User: The target is a DUF3077 domain-containing protein from Ramlibacter, possibly just one domain of it: MTQPSEGTPVTFGMLQQALDECGQATGFALAGALNTAGTDRSRLLAIAESLQTLTMEGRFPGASGHCMGGIVHGMQSFLMAGEKEEGAPLL
The starting nanobody, numbered sequentially along its chain, is: EVQLVESGGGVVQPGGSLRLSCVASRIDVRYSRMAWYRQTPGNQRDWLATILSDGSLAYADSVKGRFTVSRDNAKNTVYLQMNSLRPEDTALYYCRDQLYRYWGQGTLVTVSS

Advisor: All structures and binding outcomes here are computational estimates, and none has been measured.

User: What happens with the replacements D28M and R33V in CDR1, plus L57T in CDR2?

Advisor: The variant ranks better and becomes the baseline. Like the aspartate, Met28 makes a backbone hydrogen bond to target Gln52 and touches Met56, but it also rests against Gln52 and Val72, a patch that plausibly suits a flexible, nonpolar side chain. Val33 keeps the arginine's contact with target Met80, while position 57 has no lasting contact either way. Elsewhere, binder Gln98 gains a hydrogen bond to the backbone of target Leu90. No single replacement can take the credit.

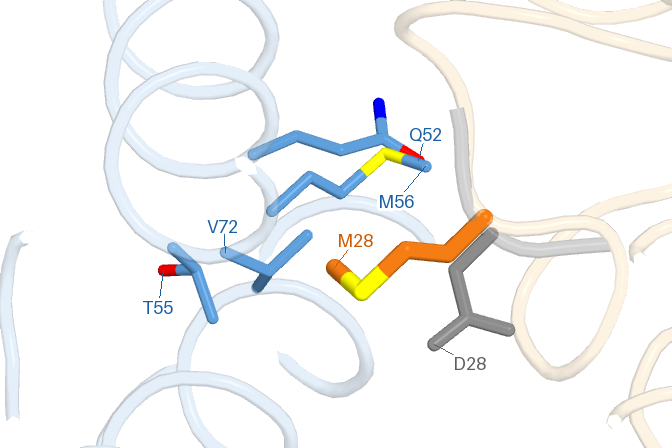
D28M beside target Gln52, Thr55, Met56 and Val72, with the old side chain gray, the new one orange and target residues blue. Dashes in these pictures mark polar contacts in a single prediction; the text counts only contacts that most of the models share.

User: What about V33L?

Advisor: Computed binding drops sharply, so valine stays. Val33 sits against target Met80, whereas the leucine variant has no reliable placement on the target. Since the longer arginine was accommodated here, the trouble may be leucine's branching pattern more than its size.

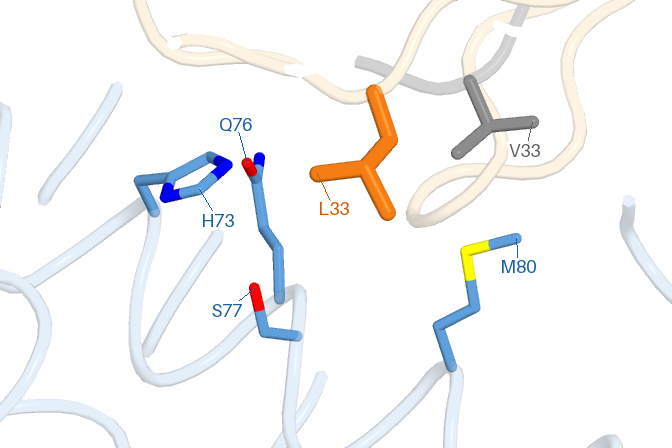
V33L with target His73, Gln76, Ser77 and Met80.

User: And Y100I, in CDR3?

Advisor: It ranks far worse and is dropped. Tyr100 lies against target Leu45, Glu49 and Gln76, hydrogen bonding to Gln76 and the Glu49 backbone. Isoleucine has neither the ring nor the hydroxyl, which may be why no credible complex emerges.

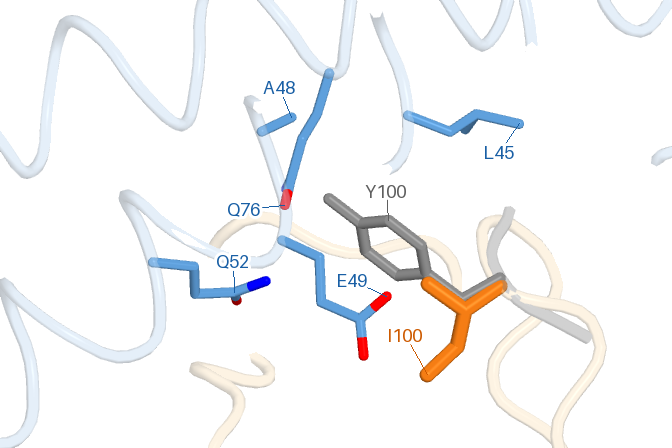
Y100I with target Leu45, Ala48, Glu49, Gln52 and Gln76.

User: How does Q98W fare in the same loop?

Advisor: It is predicted to diminish binding greatly, so glutamine remains. Gln98 hydrogen bonds to the backbone of target Leu90. A bulky, rigid tryptophan might crowd that target loop, though the variant's position is too uncertain to tell.

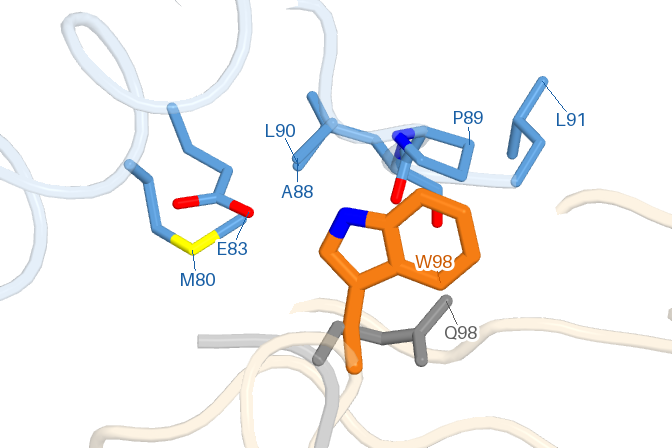
Q98W with target Met80, Glu83, Ala88, Pro89, Leu90 and Leu91.

User: Suppose L99S and Y100T go in together.

Advisor: The pair ranks much worse and is discarded. Binder Leu99 nestles among target Leu45, Gln76, Leu79 and Met80, a largely hydrophobic site next to Tyr100's. Small polar residues probably leave both sites underfilled, and the binder finds no dependable arrangement.

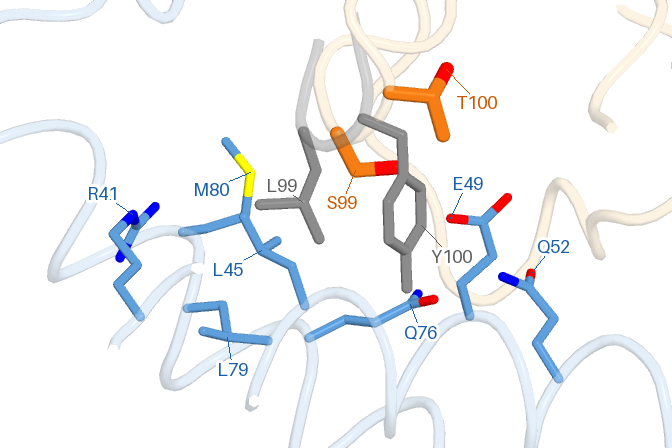
L99S and Y100T with target Leu45, Glu49, Gln76, Leu79 and Met80.

User: What does I27Q do in CDR1?

Advisor: Computed binding falls steeply, and the baseline stands. Ile27 leans on target Gln52, while the glutamine variant cannot be placed with confidence. That modest contact hardly explains such a loss; perhaps isoleucine also supports the loop's shape.

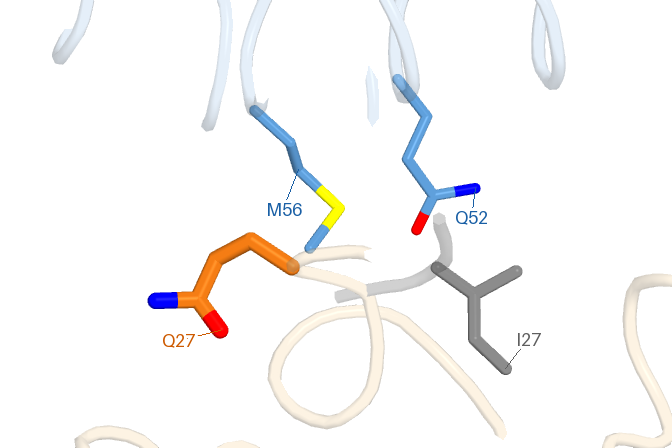
I27Q with target Gln52 and Met56.

User: How about S32A in CDR1 with L99I and Y100E?

Advisor: This variant ranks far worse and is set aside. Binder Ser32 only grazes target Gln52 and Gln76, whereas Leu99 and Tyr100 make extensive contacts. Glu100 would remove the ring and bring negative charge near target Glu49. That is a plausible cause, but the replacements come together and yield no trustworthy complex to inspect.

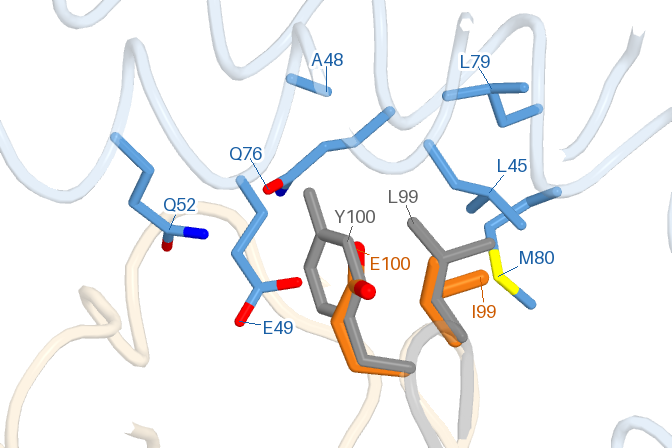
L99I and Y100E with target Leu45, Glu49, Gln76, Leu79 and Met80.

User: What of A58G in CDR2 with R101K in CDR3?

Advisor: Computed binding goes up, and both enter the baseline. Lys101 preserves the arginine's salt bridge to target Glu83, and Gly58 gives up the alanine's faint touch on Leu91. The binder's framework Trp47 trades contact with target Leu91 for Pro89. These small shifts don't clearly explain the gain.

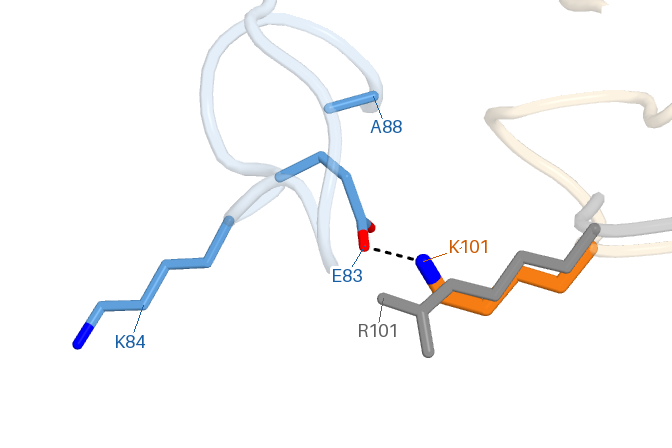
R101K with target Glu83, Lys84 and Ala88.

User: What does L99I do by itself?

Advisor: It ranks worse, so leucine stays. Ile99 still touches target Gln76 and Met80 but loses Leu45 and Leu79, suggesting that branching nearer the backbone shortens its reach into the site. Binder Ser53 gains a hydrogen bond to target His73, but binder Lys101 comes near the like-charged target Arg41.

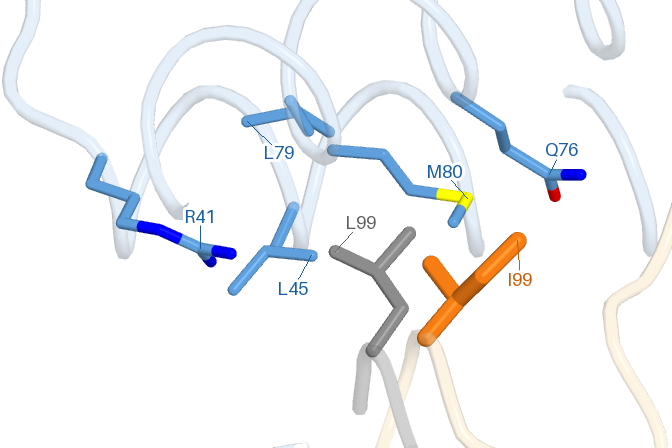
L99I with target Arg41, Leu45, Gln76, Leu79 and Met80.

User: And Y100H?

Advisor: Predicted binding goes down a long way, and tyrosine is retained. Histidine is aromatic and can hydrogen bond, yet the variant has no convincing fit. Its smaller ring probably cannot both cover target Leu45 and reproduce tyrosine's bonds to Glu49 and Gln76.

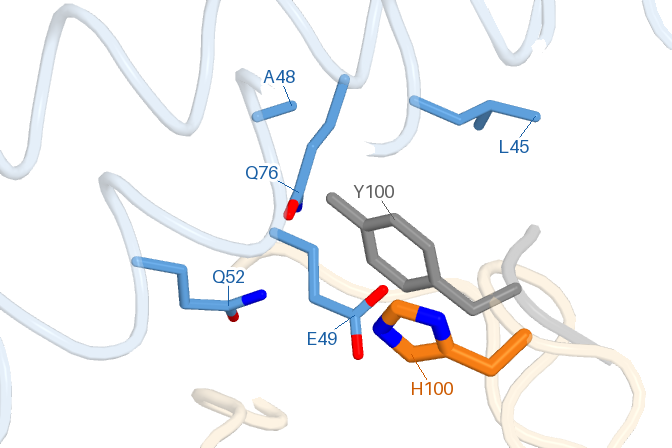
Y100H with target Leu45, Ala48, Glu49, Gln52 and Gln76.

User: What happens with Y31S in CDR1?

Advisor: It is predicted to boost binding and is carried forward. The tyrosine hydrogen bonded to target Asp20 and touched Gly69 and His73. Ser31 keeps only His73 of these, but retains the backbone hydrogen bond to target Gln76 and adds a side-chain bond to it. A short hydroxyl group seems well placed for Gln76, even though binder Ile27 loosens its contact with target Gln52.

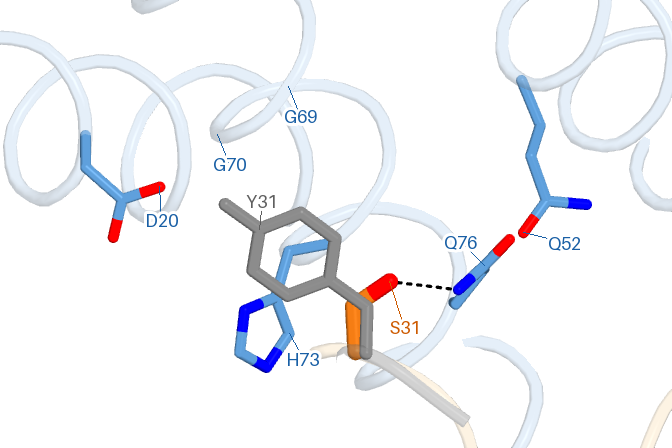
Y31S with target Asp20, Gly69, His73 and Gln76.

User: How does M28I compare?

Advisor: It ranks far below the baseline and is not kept. Met28 spans target Gln52, Met56 and Val72, with its backbone bonded to Gln52; with isoleucine, the binding geometry is unresolved. Aspartate and methionine both allow that bond, so isoleucine's branch beside the backbone may be the obstacle.

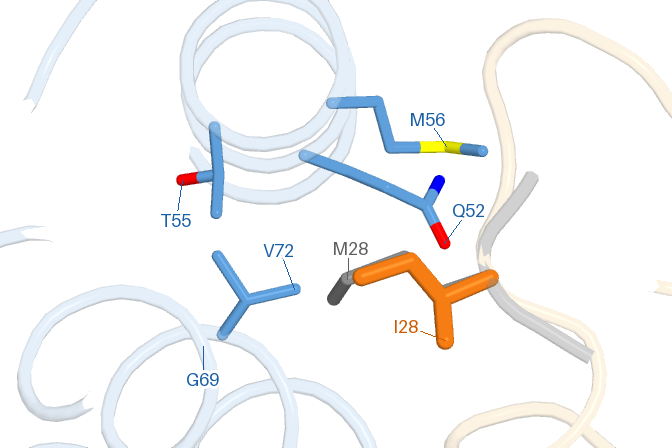
M28I with target Gln52, Thr55, Met56, Gly69 and Val72.

User: What about L52F in CDR2?

Advisor: The variant ranks better, making it the new baseline. The leucine touched target Leu91, while Phe52 reaches Leu90 as well. The broader ring likely buries more of this greasy stretch at the end of the target chain.

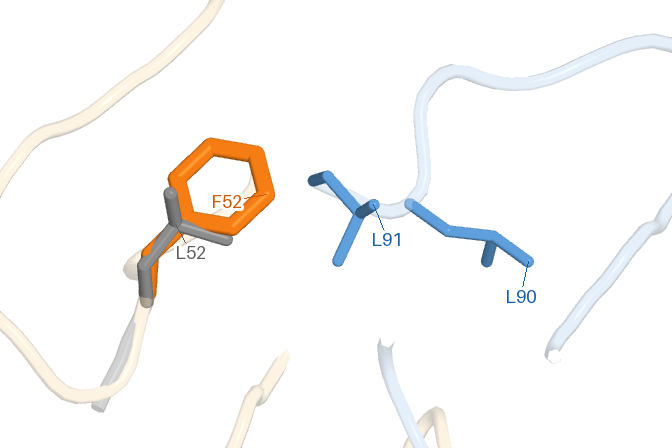
L52F with target Leu90 and Leu91.

User: And I27V together with S31N?

Advisor: Computed binding goes down, so neither is adopted. Val27 settles against target Gln52, which the isoleucine now only brushes. Asn31 gains a hydrogen bond to target His73 and keeps the backbone bond to Gln76, but loses serine's side-chain bond there. Binder Arg26 also loses its backbone bond to target Gln52. Those losses may outweigh the gains, though neither replacement is tested alone.

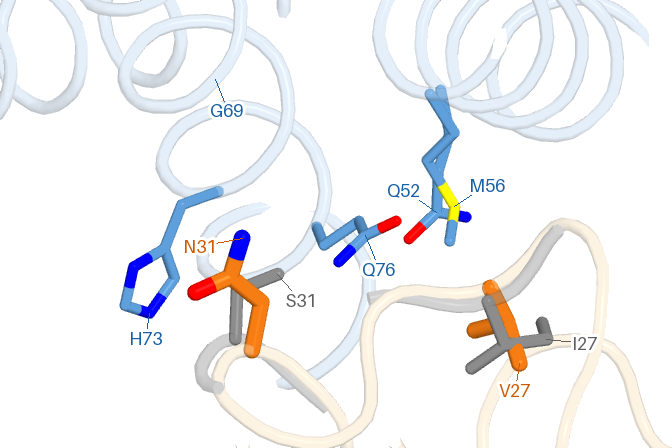
S31N and I27V with target Gln52, Met56, Gly69, His73 and Gln76.

User: What comes of R26G, S53A and K101D, spread across the CDRs?

Advisor: They rank much worse and are all left out. Binder Arg26 forms a salt bridge with target Glu57, and Lys101 pairs with target Glu83 and Glu85; Ser53 scarcely meets target His73. Glycine removes the first pairing and aspartate would face like charges. Either could account for the lack of a well-defined complex.

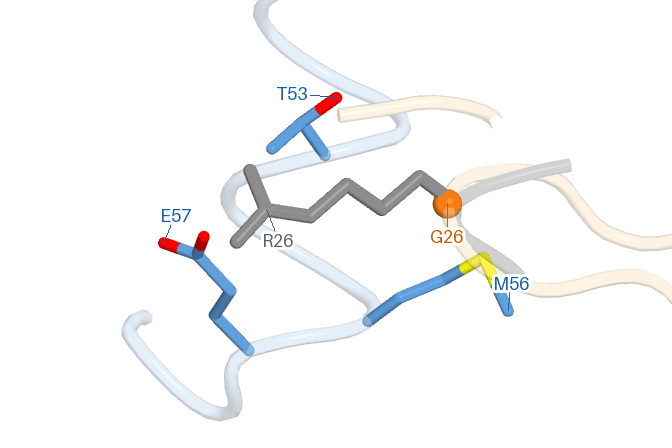
R26G with target Thr53, Met56 and Glu57.

User: And R26H alone?

Advisor: It is predicted to diminish binding severely, so arginine stays. Arg26 bridges to target Glu57, touches Thr53 and bonds through its backbone to Gln52, while His26 holds no consistent contact. The binder shifts, and its Met28 loses target Gln52 and Met56. New contacts, including binder Phe52 with target His73, apparently don't compensate. Histidine is probably too short and too seldom charged to anchor this edge.

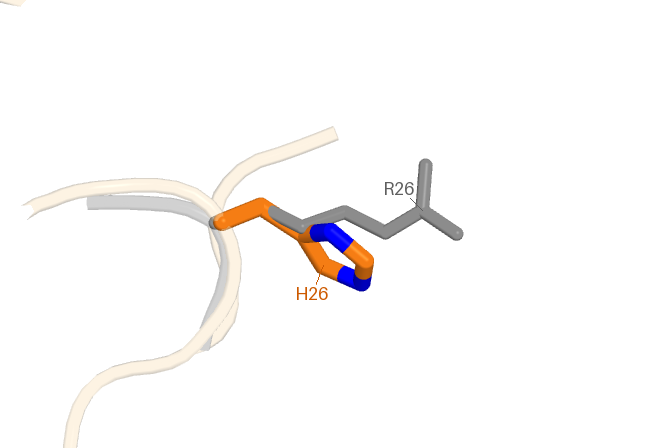
Close-up of R26H, with no target residue near enough to be drawn.

User: Which design is best overall?

Advisor: The baseline carrying D28M, Y31S, R33V, L52F, L57T, A58G and R101K ranks far better than the start, with a confidently predicted interface.
Its sequence is: EVQLVESGGGVVQPGGSLRLSCVASRIMVRSSVMAWYRQTPGNQRDWLATIFSDGSTGYADSVKGRFTVSRDNAKNTVYLQMNSLRPEDTALYYCRDQLYKYWGQGTLVTVSS

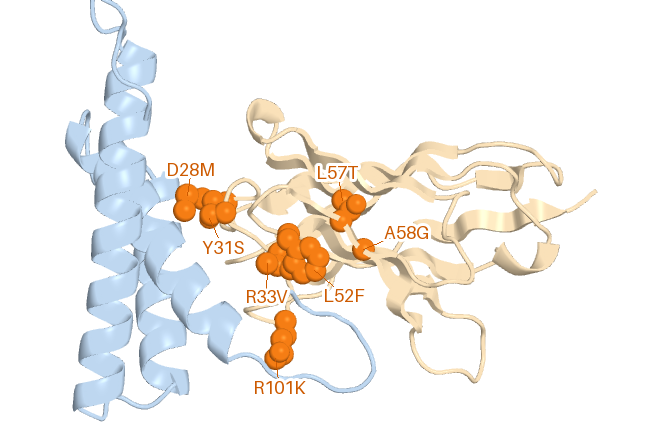
The final complex, with the target pale blue, the binder pale orange and side chains that differ from the start as orange spheres.

User: What does this target want from a binder?

Advisor: The predictions favor a CDR3 core with Leu99 reaching target Leu45, Leu79 and Met80, and Tyr100 supplying both a ring and hydrogen bonds at target Glu49 and Gln76. In CDR1, they favor flexible Met28 over target Met56 and Val72, small polar Ser31 at target Gln76, and compact Val33 against target Met80. Aromatic Phe52 and Trp47 cover the target's tail from Ala88 to Leu91.

Around these, the modelled interface pairs positive binder residues with target acids: Arg26 with Glu57, Arg30 with Asp20, Arg96 with Glu85, and Lys101 with Glu83 and Glu85. Of these positions, only 26 is tested alone.

The predictions argue against replacing binder Tyr100 or Arg26, and against glutamine at 27 or tryptophan at 98. Shape appears to matter as much as hydrophobicity, since isoleucine at 28 or 99 and leucine at 33 each lower computed binding despite looking conservative.